Engineer: The target is Putative Immunity protein 63 from Marinoscillum, possibly just one domain of it.

Target sequence: MTIEEVQNEMRRMAQLIGAKSDQLPTVCRLQGGGRPNINISDDGLLSYEAYERGLQVFCYTFTDLEELMYHTFQHVVPAMASAHAMEMDPSGQDFHKHFLIKKIELMSRIKPEWGQRVEDEYNQAPY

Starting minibinder: MSFKEIFEKSKEELSKAKDIEELEKLIEEAKEKFGDKNFEVAIEIVAPASPKLAKLMRKALEK

Analyst: All structures and outcomes here are a structural model's predictions, plausible but unverified by measurement.

Engineer: The first step changes the binder's Pro48 to Gly in helix 3 and Lys52 to Arg in helix 4. What happens?

Analyst: Predicted binding is improved, and this becomes the working design. Pro48 grazes the target's Gly34, Pro36 and His75, while glycine grazes only His75. Arg52 gains a backbone hydrogen bond to the target's Glu52, and binder Lys55 gains one to the backbone of target Val57. The helix may settle better against that strand, but neither mutation can be credited alone.

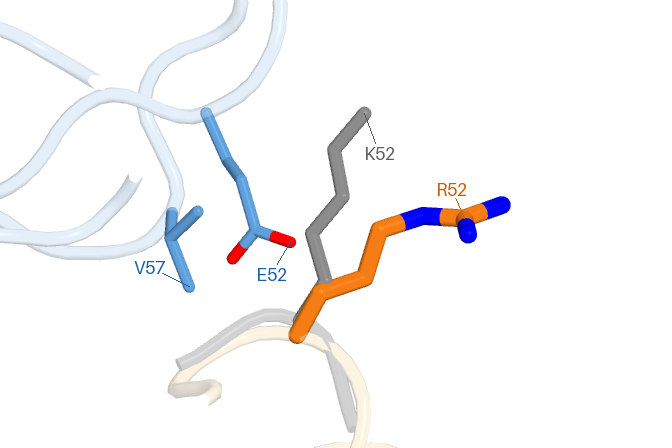
Lys52 to Arg near the target's Glu52 and Val57, with the old side chain gray, the new one orange and target residues blue. Each close-up shows one of several predicted models, with close polar atoms joined by dashes; only those that persist from model to model count as bonds in the text.

Engineer: What about Glu44 to Ile, in helix 3?

Analyst: The predicted effect is strongly negative, and no reliable binding pose emerges. Glu44 rests against the target's Pro78 and Phe99 and forms a salt bridge with its Lys103. Isoleucine cannot pair with that charge, which probably matters. Glutamate stays.

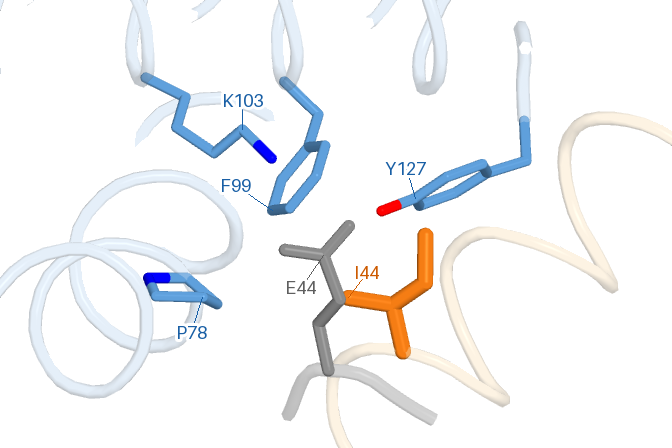
Glu44 to Ile, with the target's Pro78, Phe99, Lys103 and Tyr127.

Engineer: And Phe3 to Val, in helix 1?

Analyst: Predicted binding is far weaker, so we keep Phe3. Its ring lies against the target's Met86 and Phe95. Valine is also hydrophobic but likely too short to span that patch, and the complex is no longer confidently modelled.

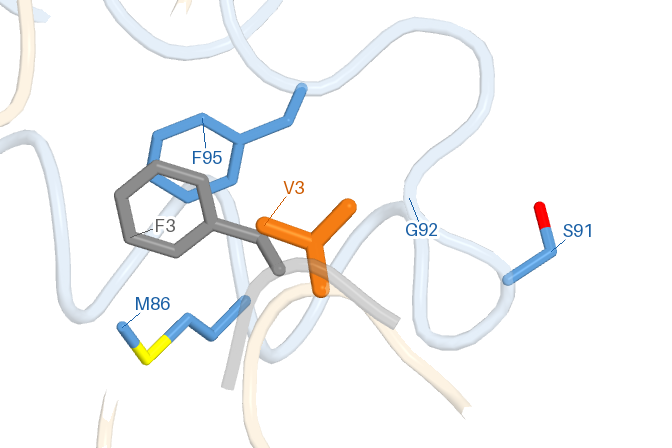
Phe3 to Val, with the target's Met86 and Phe95.

Engineer: How does Phe3 to Gln compare with the working design?

Analyst: It is a much poorer predicted binder, again without a dependable pose, and is dropped. Glutamine reaches further than valine, but its polar amide presumably suits the target's oily Met86 and Phe95 poorly.

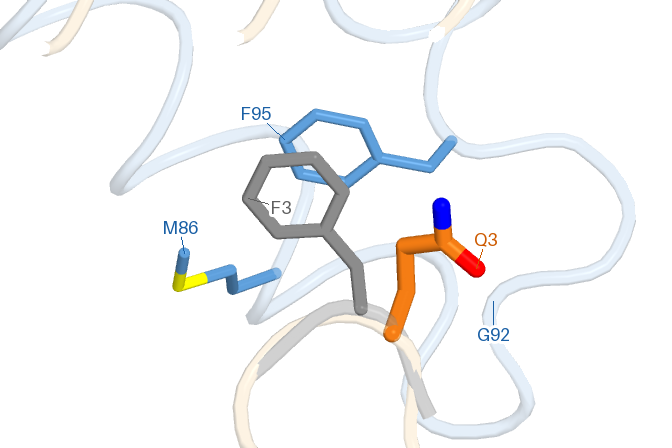
Phe3 to Gln, beside the target's Met86, Gly92 and Phe95.

Engineer: Suppose Phe3 to Asp comes with Glu40 to Asp in helix 3.

Analyst: The modelled interface deteriorates sharply, leaving no trustworthy pose, and neither is kept. Aspartate puts a charge in place of the ring at position 3. It also shortens residue 40, whose glutamate touches and hydrogen-bonds to the target's Tyr127. Losing Phe3 could be enough, but the effects aren't separated.

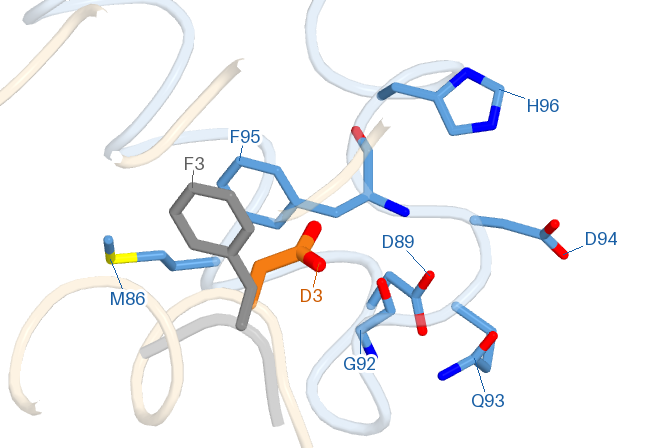
Phe3 to Asp, laid onto the earlier design's pose, near the target's Met86, Asp89 and Phe95.

Engineer: Next is Phe3 to Tyr with Glu44 to Asp.

Analyst: Predicted binding is greatly reduced, with no credible pose, so both are discarded. Tyrosine adds a hydroxyl to the ring that meets the target's hydrophobic patch. Aspartate keeps the charge but may fall short of target Lys103. Either could be responsible.

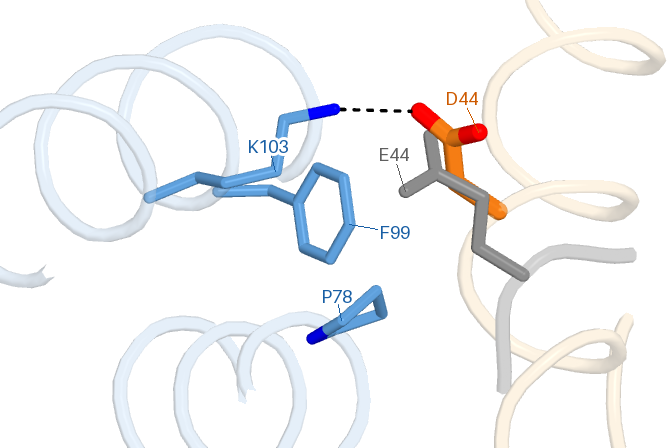
Glu44 to Asp, with the target's Pro78, Phe99 and Lys103.

Engineer: What do Glu40 to Trp and Ala47 to Leu do, both in helix 3?

Analyst: The predicted effect is negative, and the working design stands. Trp40 still touches the target's Tyr127 but loses the hydrogen bond, and Leu47 loses alanine's backbone hydrogen bond to target His75. Binder Phe3 gains contact with the target's loop from Pro90 to Gly92, while the hydrogen bonds from the first step disappear. That suggests the binder shifts to accommodate the added bulk.

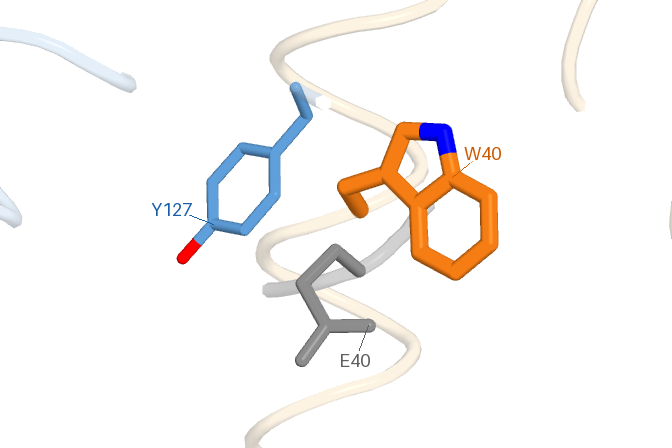
Glu40 to Trp, beside the target's Tyr127.

Engineer: And Glu40 to Lys with its neighbour, Val41 to Ile?

Analyst: The modelled interface improves, and both enter the working design. Ile41 keeps valine's contacts with the target's Phe95, His96 and Phe99 and also reaches Tyr127, so its extra carbon may fill this aromatic cluster better. Lys40 still lies against Tyr127, whose hydrogen bond now comes from binder Glu44. Binder Asn38 loses a hydrogen bond to the target's His96 backbone, and binder Leu61 leaves Tyr127. The gain belongs to the pair.

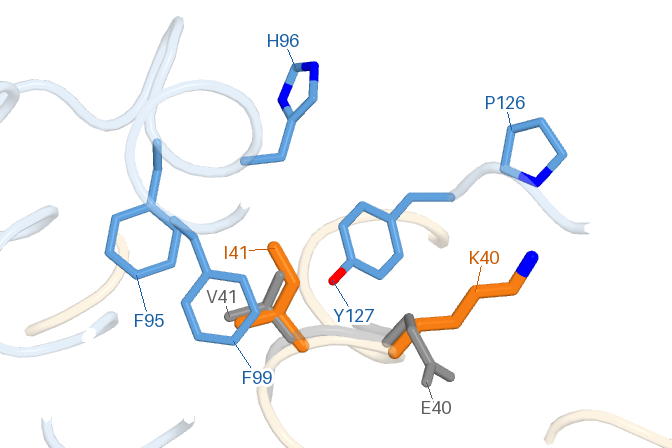
Val41 to Ile and Glu40 to Lys, with the target's Phe95, His96, Phe99 and Tyr127.

Engineer: How about Pro51 to Ile, in helix 4?

Analyst: Predicted binding is much weaker, with no convincing pose, so proline remains. It nestles against the target's Gly34, Ala50, Val57 and Phe58. Its compact ring and constrained backbone probably provide a fit that a branched chain cannot copy.

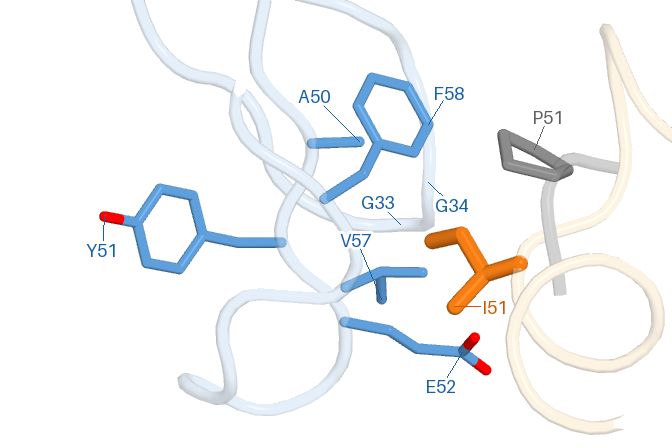
Pro51 to Ile, with the target's Gly34, Ala50, Val57 and Phe58.

Engineer: What follows from Ile41 to Phe?

Analyst: Predicted binding is severely reduced, and Ile41 stays. No firm pose replaces the old one. The space among the target's Phe95, His96, Phe99 and Tyr127 accepts valine or isoleucine, so a rigid ring is probably too big.

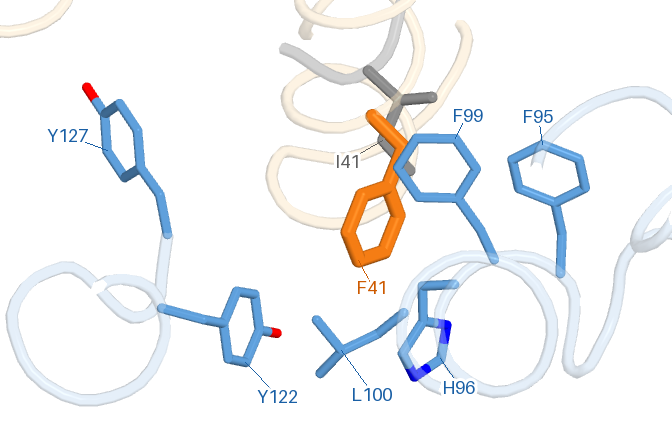
Ile41 to Phe, among the target's Phe95, His96, Phe99 and Tyr127.

Engineer: Take Lys4 to Val in helix 1 and Lys37 to Glu in helix 3.

Analyst: That variant is a poorer predicted binder and is set aside. Val4 still touches the target's Met86, and Glu37 still touches its His96 and Tyr127. Binder Ile45 gains target Phe99, but Phe3 loses Met86. That loss or the charge reversal might matter, though the contacts don't settle it.

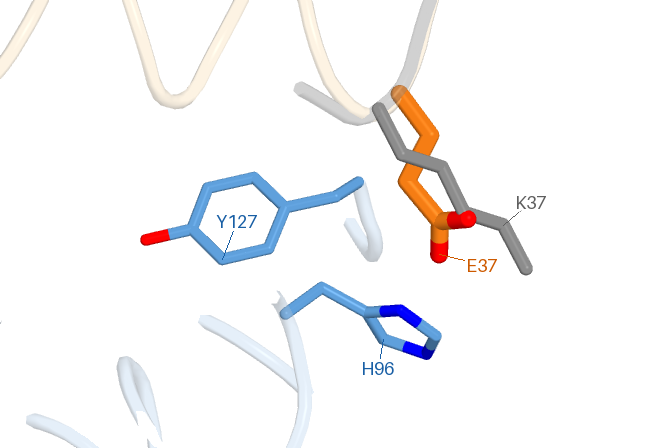
Lys37 to Glu, with the target's His96 and Tyr127.

Engineer: What does Phe3 to Trp give?

Analyst: Predicted binding is weaker, so Phe3 is retained. Tryptophan does preserve the pose and the contacts with the target's Met86 and Phe95, and adds Gly92. A large ring seems to serve better than valine or glutamine, but the contacts don't explain why it trails phenylalanine.

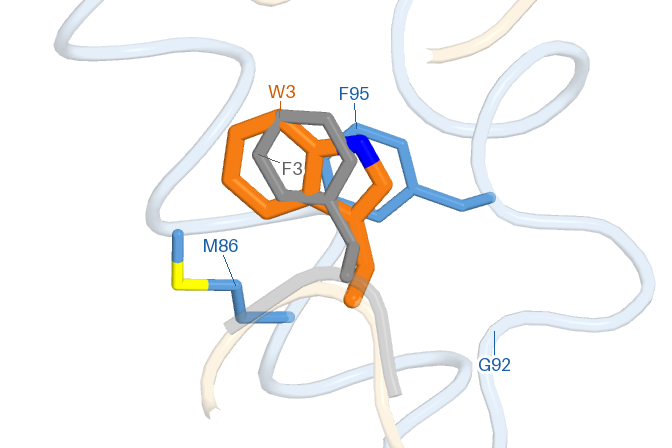
Phe3 to Trp, with the target's Met86, Gly92 and Phe95.

Engineer: Now Phe3 to Leu together with Gly48 to Tyr?

Analyst: The modelled interface deteriorates badly, and neither carries forward. Leu3 holds the target's Phe95 but loses Met86. Where glycine only skims the surface, the new tyrosine hydrogen-bonds to the backbone of target Gln23 and Leu24 and presses against Pro36, His75 and Val76. Added contact is no guarantee, then. The cost could come from losing the ring at 3, crowding at 48, or both.

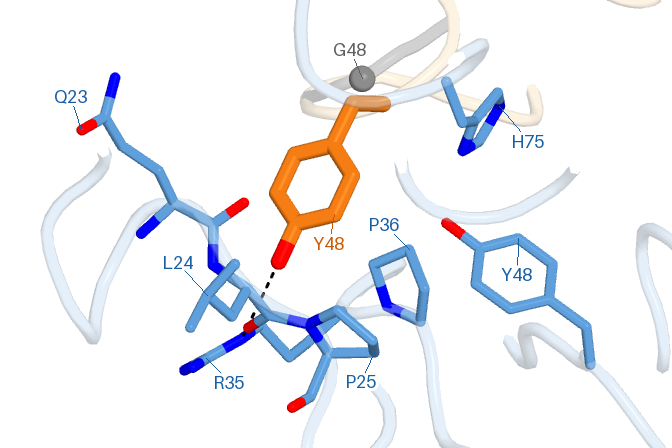
Gly48 to Tyr, near the target's Gln23, Leu24, Pro36 and His75.

Engineer: And Asn38 to Asp, in helix 3?

Analyst: The predicted effect is negative, so asparagine stays. It brushes the target's Gly92, Phe95 and His96, whereas aspartate brushes only His96. The shapes are similar, so the new charge or the lost hydrogen-bond donor may be unwelcome, but such light contacts are thin evidence.

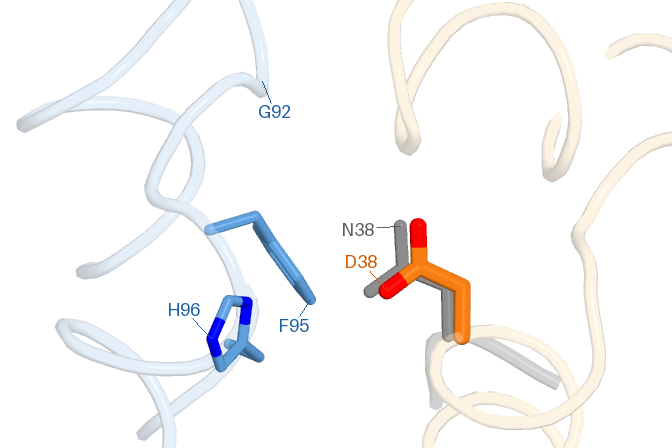
Asn38 to Asp, with the target's Gly92, Phe95 and His96.

Engineer: What about Phe3 to Leu with Pro51 to Arg?

Analyst: This is a far poorer predicted binder with no reliable pose, and it is rejected. It removes the ring facing the target's Met86 and Phe95, and puts a long, charged chain where proline fits against target Val57 and Phe58. Both positions are sensitive alone, so the blame can't be assigned.

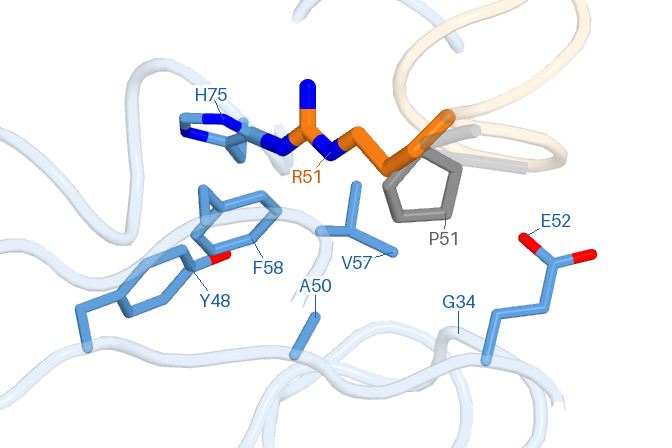
Pro51 to Arg, with the target's Gly34, Ala50, Val57 and Phe58.

Engineer: How does Leu23 to Glu fare, in helix 2?

Analyst: Predicted binding is stronger, and Glu23 joins the working design. Leucine has no lasting contact with the target, while glutamate just reaches its Arg53, so opposite charges may attract at the rim. Binder Ser50 also gains a hydrogen bond to target Glu52, and binder Arg52 comes to lie against Arg53.

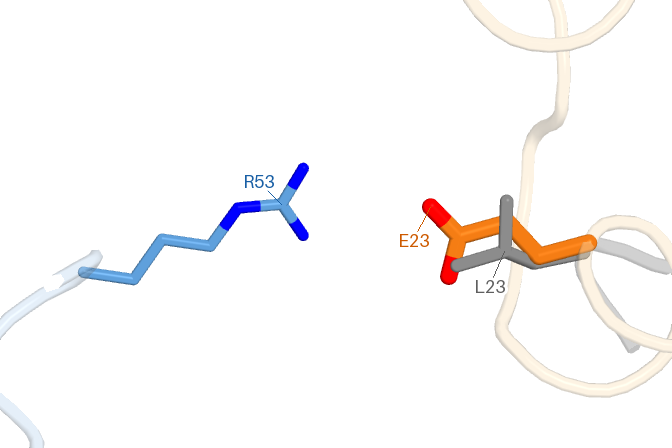
Leu23 to Glu, near the target's Arg53.

Engineer: And Ile45 to Thr, in helix 3?

Analyst: Predicted binding is improved, and the mutation is kept. Isoleucine only leans on the target's Ser82, while threonine keeps that contact and adds a hydrogen bond, probably a better match for a polar partner. Binder Phe7 gains target Met86 and Glu44 settles against target Tyr127, although Ser50 and Arg52 lose their hydrogen bonds to target Glu52.

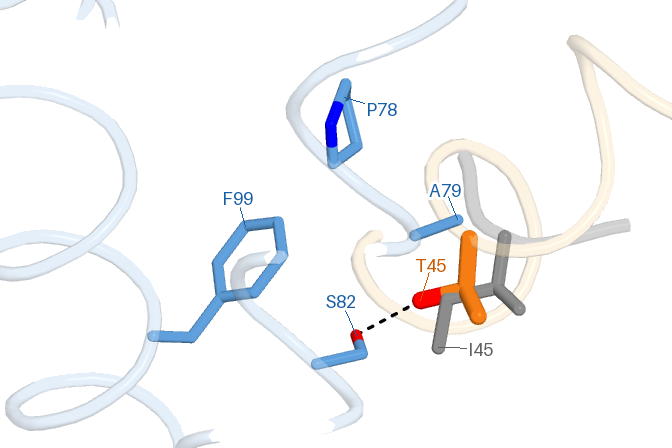
Ile45 to Thr, with the target's Pro78, Ala79, Ser82 and Phe99.

Engineer: Which design is best overall?

Analyst: This latest one, a far better predicted binder than the start, with a confidently modelled interface. It carries Leu23 to Glu, Glu40 to Lys, Val41 to Ile, Ile45 to Thr, Pro48 to Gly and Lys52 to Arg.

Final sequence: MSFKEIFEKSKEELSKAKDIEEEEKLIEEAKEKFGDKNFKIAIETVAGASPRLAKLMRKALEK

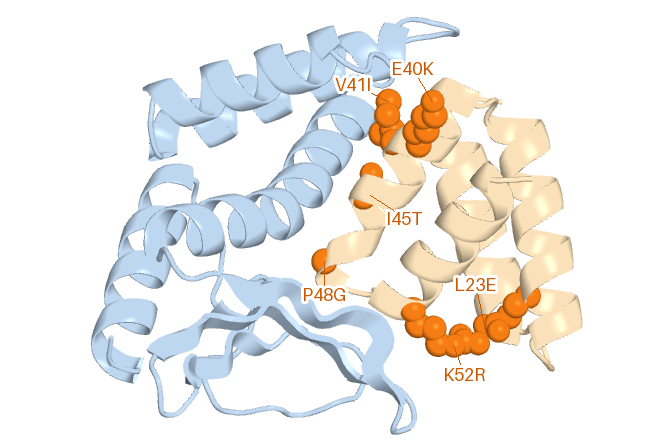
The final complex, with the target pale blue, the binder pale orange and side chains that differ from the start as orange spheres.

Engineer: So what does this target want from a binder?

Analyst: The predictions favor close-fitting hydrophobic side chains with well-placed polar partners. That means phenylalanine at binder position 3 against the target's Met86 and Phe95, a medium branched chain such as isoleucine at 41 in the aromatic cluster, and proline at 51 against target Val57 and Phe58. They also favor glutamate at 44 for target Lys103 and Tyr127, threonine at 45 for Ser82, neutral asparagine at 38, and glutamate at 23 near Arg53. Lys40, Ile41, Gly48 and Arg52 are supported only as parts of paired mutations.

They argue against replacing Phe3, Glu44 or Pro51, putting a ring at 41, or placing a negative charge at 38. Bulk at 40, 47 or 48 also looks risky, though it appears only alongside other mutations.